An antibody Fv against the helical face of an RsbU N-terminal domain

The surface this antibody covers is almost all helix, with exposed leucine, methionine and tyrosine side chains set among glutamates and arginines. It belongs to the phosphoserine phosphatase RsbU N-terminal domain-containing protein from Actinomycetes. Every structure and effect described here is computed, and none is measured.

The target sequence is: MTGLDDLTRDYRAAFLRYLPRREEAPLHHGYEIGRTAFIDGLSMLELARVHHEVFLEVLRDVSSEDLPKVATAASEFFLEVLATYDMAQRGFHERA

The starting Fv is: VH: QVQLQESGPGLVKPSETLSLTCTVSGFSLNYGRMHWVRQAPGKGLEWLGVIDYHGFTLYNTPFTSRLTISVDTSKNQFSLKLSSVTAADTAVYYCARGGPVRGFHWGQGTLVTVSS VL: EIVLTQSPDFQSVTPKEKVTITCRASQSVLRFLHWYQQKPDQSPKLLIKHASELASGIPSRFSGSGSGTDFTLTINSLEAEDAATYYCQQSSNFLLTFGQGTKLEIK

Computed backbone of the complex, before any changes:
């Protein structure tokens, strides 16, 4: 599955850039990943599985001292990735 | 450093369309989402809506019939049009940048007065 | 729509006092609650994000606490420059709302 493998690779790279300092540019890259996935018709569950795989992979190399930092960064990054899905859902809900 | 500057006519007649532009300057325009917020004189902040770089929008419910937010990527600009204005639409209008993780970074604001 | 109610609406304060401002949400916003400071004739400035995380460049006398529906902004040892209106804002989803504001004046 080259499409999901490519997405997972991009997700991991952007997340790893976000992790050290939680800066705007890598966070924005997370937004673009999520937006592209939404436009391409990827289900929210498929996107969540990509997050799941990347997070578990990163955790294997994380010390217990760094765990809270890594978990916080992963949560923030995933929220940004899901932004387009939330905006679309809110637009639908408000019209109903 | 990203800078946000609102511009547009300071005076608009009732029943006409209020039009504003937010000019973004800085290293990159890929900043996620841009918001419009207004503040009537002596009043609080009112969120109007959001647009992303690619043109996806979400509007606050009371404004869905009158509000259009758009983007012109060739000019690094986001725009607001509010139709059928009344005196109740007199406010300082802000553009702002933010997302679910980040709080807002605000422009300087521009006063629009709706008066005959 | 998530309504945010701030208390008090106005407070007259003396420098070096500890000041608390509250924000109550009509439903849980978890920790997606932010605080802004707006000085006269200026745009709002972010103070606190995600209930308790101090924004860059903000003095440590500012702190935030709470989760769910009840939130507090605290200014330890108020300074004259802190005279401003303070707003809470929720971002638990993209239909964003603001509290009505709390104006602090210096005695």
């Amino acid at each position: 599955m080259t499409g999901l493998d490519d997405l997972t690779r991009d997700y991991r790279a952007a997340f790893l850039r976000y992790l050290p300092r939680r800066e705007e540019a890598p966070l924005h890259h997370g937004y673009e990943i999520g937006r592209t996935a939404f436009i391409d018709g990827l289900s929210m569950l498929e996107l969540a599985r990509v997050h799941h795989e990347v997070f578990l992979e990163v955790l294997r190399d994380v010390s217990s001292e760094d765990l809270p930092k890594v978990a916080t960064a992963a949560s923030e990054f995933f929220l940004e990735v899901l932004a387009t899905y939330d905006m679309a859902q809110r637009g639908f809900h408000e019209r109903a | 450093q990203v800078q946000l500057q609102e511009s547009g006519p300071g005076l608009v007649k009732p029943s006409e369309t209020l039009s504003l532009t937010c000019t973004v300057s800085g290293f990159s325009l890929n900043y996620g989402r841009m918001h419009w917020v207004r503040q009537a004189p002596g009043k609080g902040l009112e969120w109007l809506g959001v647009i992303d770089y690619h043109g996806f929008t979400l509007y606050n419910t009371p404004f869905t019939s009158r509000l259009t937010i758009s983007v012109d990527t060739s000019k690094n600009q986001f725009s607001l049009k509010l139709s059928s204005v009344t005196a109740a639409d007199t406010a300082v209008y802000y553009c702002a940048r933010g997302g679910p993780v980040r709080g807002f970074h605000w422009g300087q604001g521009t006063l629009v007065t709706v008066s005959s | 729509e998530i309504v945010l109610t701030q208390s008090p609406d106005f407070q007259s304060v003396t420098p070096k006092e500890k000041v608390t401002i509250t924000c109550r949400a009509s439903q849980s916003v978890l920790r997606f609650l932010h605080w802004y400071q707006q000085k006269p004739d200026q745009s709002p400035k972010l103070l606190i994000k995600h209930a308790s995380e101090l924004a860059s460049g903000i003095p440590s006398r500012f702190s935030g606490s709470g989760s769910g529906t009840d939130f507090t902004l605290t200014i330890n040892s108020l300074e004259a420059e802190d005279a401003a209106t303070y707003y809470c804002q929720q971002s638990s989803n993209f239909l964003l709302t603001f509290g009505q504001g709390t104006k602090l004046e210096i005695k």

Numbering runs sequentially along each chain. Antibody residues are marked HC (heavy chain) or LC (light chain), and unmarked residues are the target's. At the outset, the HC loops make salt bridges to Glu24, Arg35 and Glu80, while the LC lies along the helix bearing Leu79, Ala83 and Met87. Each round is compared with the working design, the best so far.

Round 1 makes HC H54Y/F56L/G99L, and predicted affinity increases. HC Tyr54 keeps the histidine's hydrogen bond to Glu32 and contact with Arg35, and its larger ring also rests against Glu32. HC Leu56 reaches Met87 as well as Thr84, and HC Leu99 meets Glu24 where glycine had no lasting contact. Added packing is a plausible cause, though no swap is isolated. All three enter the working design.

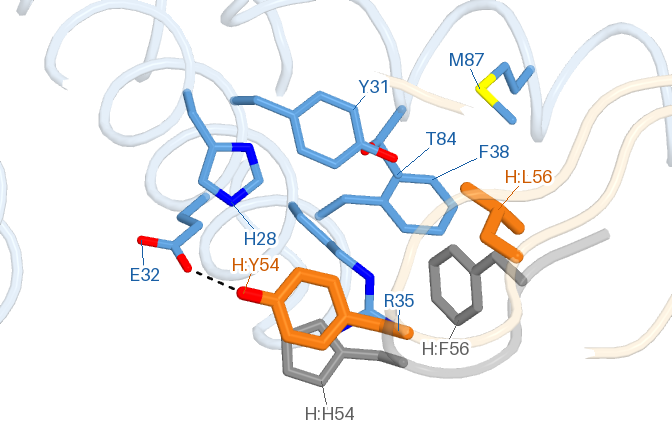
HC F56L and H54Y near target Glu32, Arg35, Thr84 and Met87, with old side chains gray, new ones orange and target residues blue. Throughout, dashed lines are the polar contacts of just the one model drawn; the text follows the consensus of the predictions, so the two can differ.

Round 2, HC N30Y/V101H, leaves predicted binding about the same. HC position 30 bonds to His28 through its backbone, which tyrosine does as readily as asparagine. HC His101 settles against Glu76, whereas valine only grazed Tyr18 and Leu27, but HC Thr64 leaves Glu94. Neither swap is kept.

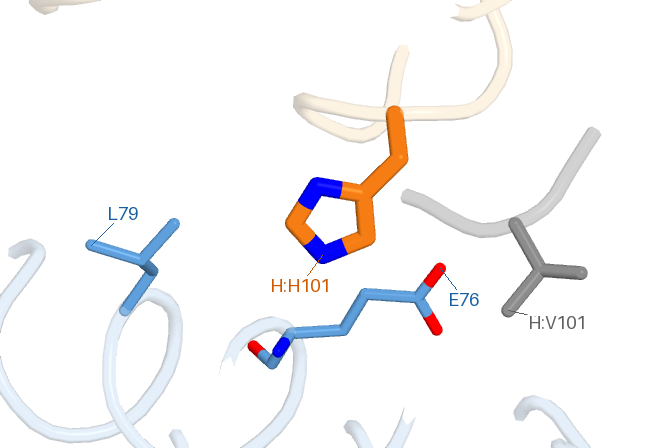
HC V101H near target Glu76 and Leu79, with the old binder superimposed on the new pose.

In round 3, HC V50I/L56I/R102Y with LC N93H gives a far poorer predicted binder. HC Tyr102 bonds to the backbone from Arg22 to Glu24, where arginine had little contact, and both isoleucines touch Met87. However, LC position 93 lets go of Arg90, HC Asp52 stops packing against Tyr31, and HC Tyr54 loses its bond to Glu32. These losses may outweigh the gains, and the set is dropped.

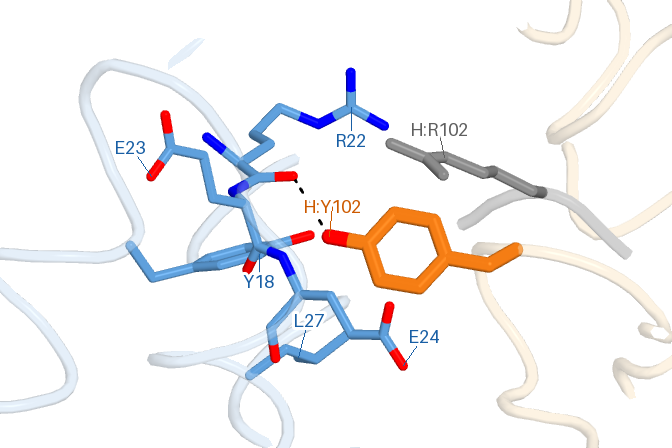
HC R102Y beside target Tyr18, Arg22, Glu23, Glu24 and Leu27.

Round 4 combines HC L58D/V101R with LC F32I and is predicted to impair binding. HC Asp58 adds a salt bridge to Arg90, but HC Arg101 only brushes Glu76, and LC Ile32 gives up most of the ring's contact with Leu79. An exposed ion pair may not repay the lost hydrophobic packing. The working design stands.

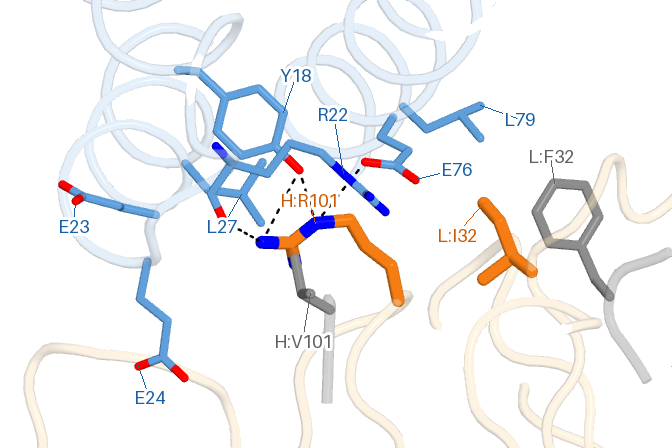
HC V101R and LC F32I with target Tyr18, Leu27, Glu76 and Leu79.

With HC N30K/L99P/V101S in round 5, predicted affinity is essentially unchanged. HC Lys30 retains the backbone bond to His28, HC Pro99 trades Glu24 for Leu27, and HC Ser101 sheds contacts that were already marginal. It looks like an even exchange, and nothing is carried forward.

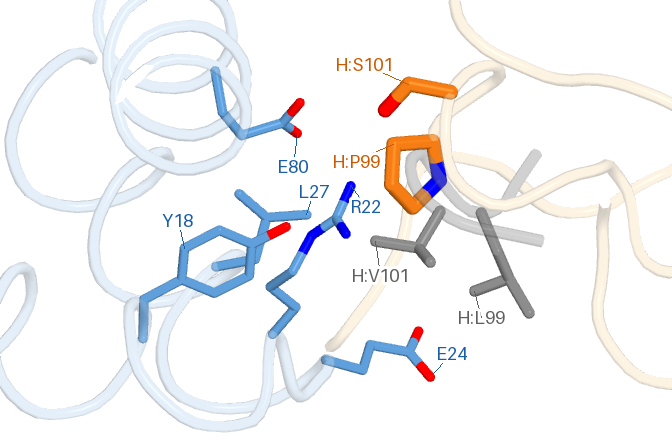
HC L99P and V101S near target Tyr18, Glu24, Leu27 and Glu80.

Round 6 tries HC Y54I/L56Y, and predicted affinity decreases sharply. HC Ile54 still touches Arg35, but its side chain cannot hydrogen-bond to Glu32. HC Tyr56 scarcely reaches Met87, where leucine covered both Thr84 and Met87. HC Asn30, HC Tyr31 and HC Asp52 also lose contacts, suggesting a wider disturbance. Both swaps are discarded.

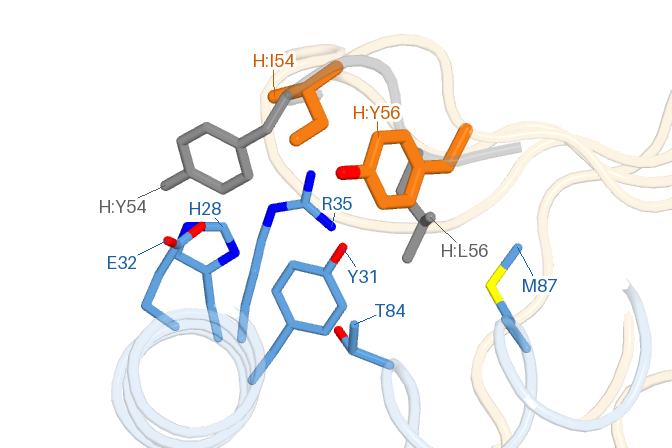
HC L56Y and Y54I with target Glu32, Arg35, Thr84 and Met87.

Round 7 pairs HC Y31E with LC F94Y, yielding a poorer predicted binder. The HC tyrosine lay against Ala25 and His28, whereas glutamate only skims His28. LC Tyr94 preserves the phenylalanine's contacts and adds a hydrogen bond to Glu80, so the missing HC ring is the more visible suspect. The pair is set aside.

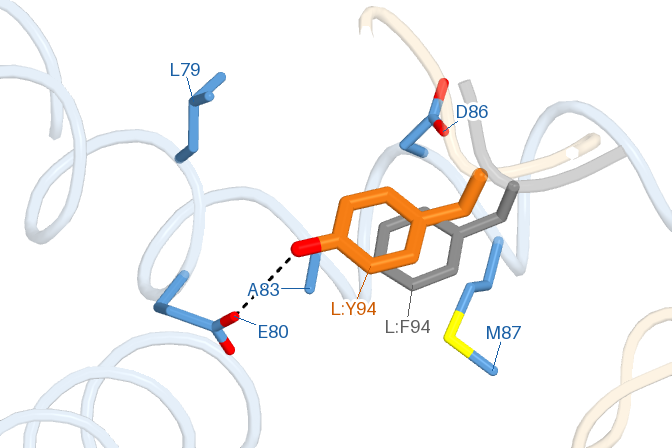
LC F94Y among target Glu80, Ala83, Asp86 and Met87.

In round 8, HC Y31H with LC N93L/L95Q is predicted to impair binding. HC His31 still covers Ala25 and His28, and LC Leu93 still meets Arg90. The visible loss is at LC position 95, where glutamine abandons Arg90, though that may not be the whole explanation. None is retained.

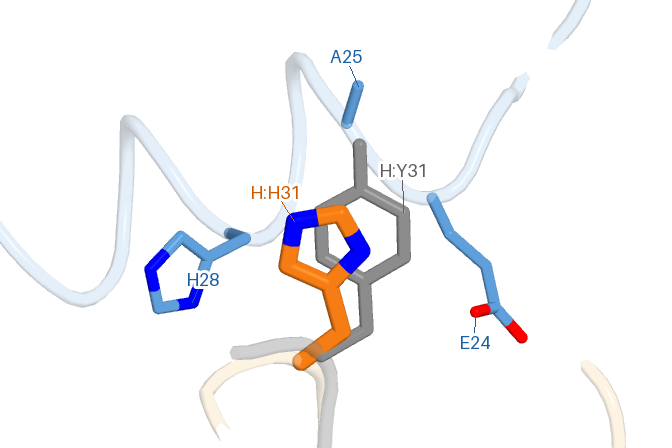
HC Y31H beside target Glu24, Ala25 and His28.

Round 9 brings HC D52F/Y59H/V101K and LC L95H, with a large decrease in predicted affinity. The antibody can no longer be placed reliably, so its new contacts are unknown. HC Asp52 had bonded to Tyr31 and paired with Arg35, and phenylalanine can do neither, but any of the four swaps could contribute. All are dropped.

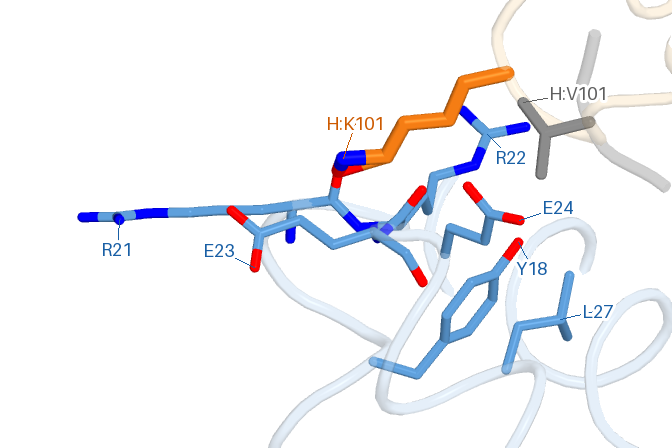
HC V101K near target Tyr18, Arg22, Glu24 and Leu27.

Round 10, HC N30K/T57S, is predicted to improve binding. HC Lys30 keeps the backbone bond to His28 and now also lies against that residue, while HC Tyr54 gains contact with Tyr31. HC position 57 has no steady contact before or after. The same lysine appeared in a neutral set in round 5, so context, or an indirect effect of the serine, may matter. Both join the working design.

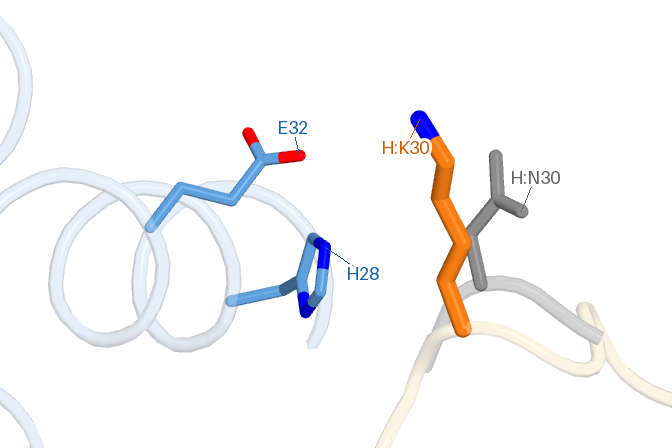
HC N30K with target His28 and Glu32.

Round 11 makes HC Y31N/L58E, and the result is a much poorer predicted binder. HC Glu58 forms a salt bridge with Arg90, but the small HC Asn31 hardly engages the Glu24, Ala25 and His28 patch that tyrosine covered. LC Phe94 also loses Ala83. Again, new charge pairing seems not to replace packing, and the working design stays.

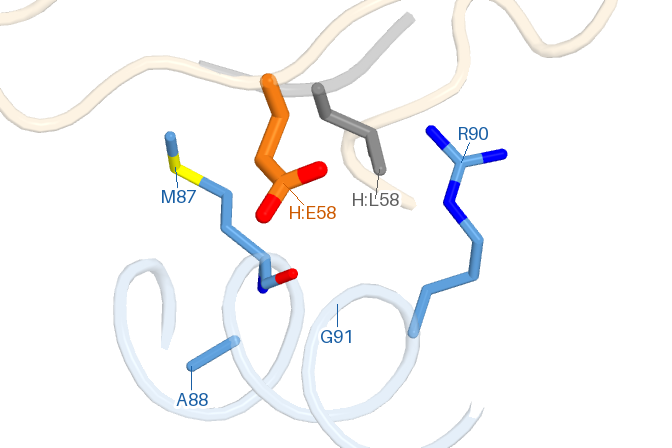
HC L58E beside target Met87, Ala88, Arg90 and Gly91.

With HC D52E and LC F94Y in round 12, predicted affinity decreases steeply. HC Glu52 still bonds to Tyr31 and reaches Arg35 and Met87, but no longer packs against Tyr31. LC Tyr94 matches the old contacts. Farther off, HC Pro100 loses Leu27 and Glu80. The longer acid might shift the fit, although the local contacts hardly explain so large a drop. Neither is kept.

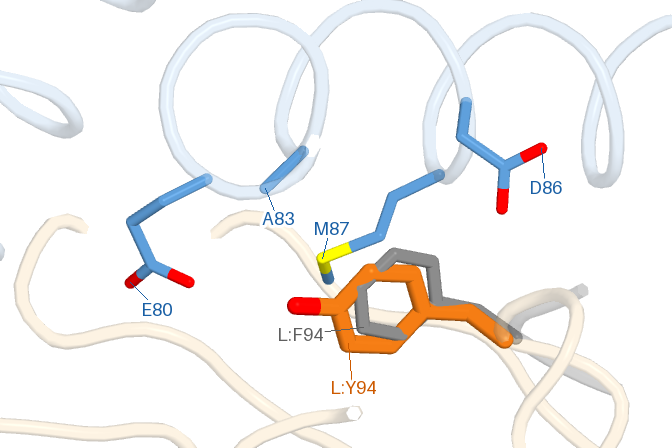
LC F94Y with target Glu80, Ala83, Asp86 and Met87.

Round 13 joins HC K30T/D52L to LC N93I/L95W and is predicted to impair binding severely. No dependable pose emerges. The replaced residues had held His28, Tyr31 and Arg90, and a leucine side chain cannot reproduce the aspartate's hydrogen bond, but the blame cannot be apportioned. The set is rejected.

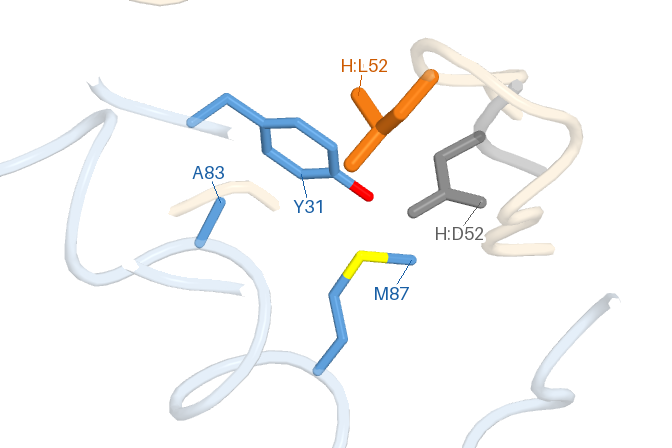
HC D52L near target Tyr31, Ala83 and Met87.

In round 14, HC Y31I/L58Q decreases predicted affinity. HC Ile31 holds His28 but misses Glu24 and Ala25, suggesting that a branched side chain cannot cover what a flat ring does. HC Gln58 leaves Arg90 for Met87 and bonds to its backbone, while HC Lys30 and HC Tyr54 lose some packing. The working design is unchanged.

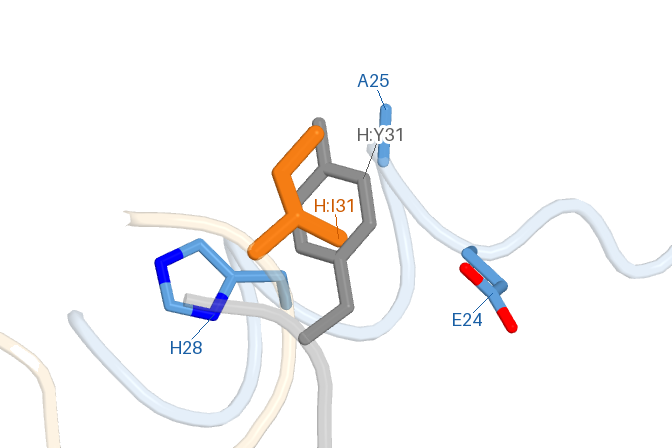
HC Y31I against target Glu24, Ala25 and His28.

Round 15 combines HC L58V/V101S with LC F32L/L95P, giving a better predicted binder. HC Val58 adds Met87 to its Arg90 contact, HC Ser101 stays on Glu76, and LC Leu32 keeps Leu79. HC Arg102 gains a hydrogen bond to Tyr18, and LC Glu53 a salt bridge to Arg22. These gains apparently outweigh weaker contact with Arg90 from LC Pro95 and LC Asn93, and lost packing at HC Pro100. All four are kept and share the credit.

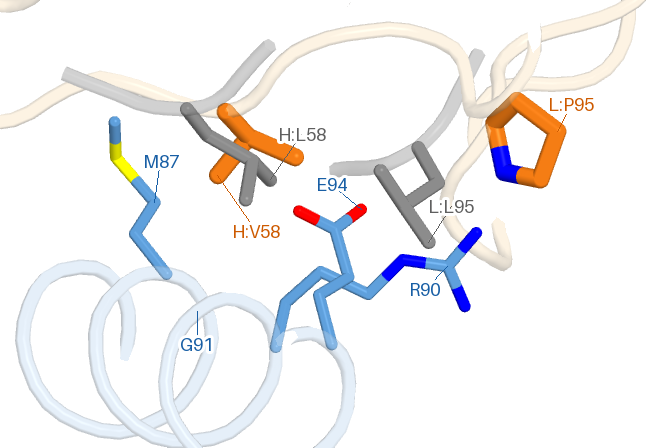
HC L58V and LC L95P with target Met87, Arg90, Gly91 and Glu94.

The best design therefore carries HC N30K/H54Y/F56L/T57S/L58V/G99L/V101S and LC F32L/L95P. It is a far better predicted binder than the starting Fv, and its interface is modelled with confidence.

Its sequence is: VH: QVQLQESGPGLVKPSETLSLTCTVSGFSLKYGRMHWVRQAPGKGLEWLGVIDYYGLSVYNTPFTSRLTISVDTSKNQFSLKLSSVTAADTAVYYCARGLPSRGFHWGQGTLVTVSS VL: EIVLTQSPDFQSVTPKEKVTITCRASQSVLRLLHWYQQKPDQSPKLLIKHASELASGIPSRFSGSGSGTDFTLTINSLEAEDAATYYCQQSSNFPLTFGQGTKLEIK

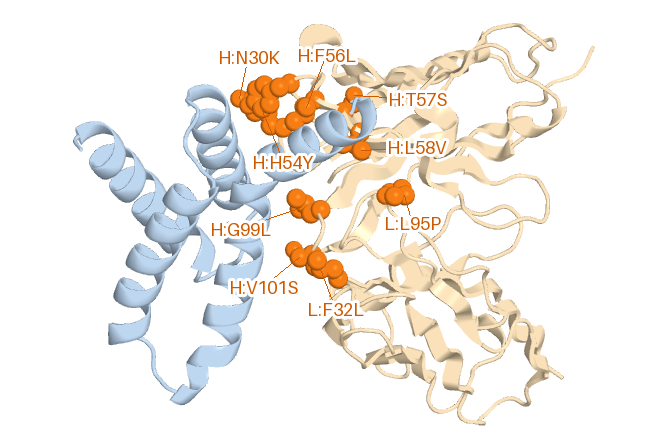
The whole final complex, with the target pale blue, the binder pale orange and side chains that differ from the start as orange spheres.

Because swaps always come in groups, the preferences at single positions are inferences. Along the target's Ala25 to Arg35 stretch, the predictions favor HC Tyr31 over Ala25 and His28, the short HC Asp52 bonded to Tyr31, and HC Tyr54, which both packs against Glu32 and bonds to it. Every set replacing one of these three fares worse. Around Thr84, Met87 and Arg90, they favor modest aliphatic side chains at HC 56 and 58, with LC Phe94 alongside. Leu79 accepts leucine or phenylalanine at LC 32. The best design also retains salt bridges from HC Arg33 to Glu80, HC Arg97 to Glu24 and LC Glu53 to Arg22, along with arginine at HC 102 near Tyr18.

HC 30, which bonds through its backbone, looks more tolerant, and serine suffices at HC 101. The predictions disfavor the sets with long basic side chains at HC 101, acids or glutamine at HC 58, or tyrosine at LC 94. Above all, they favor preserving close packing on these helices over trading it for an extra hydrogen bond or salt bridge.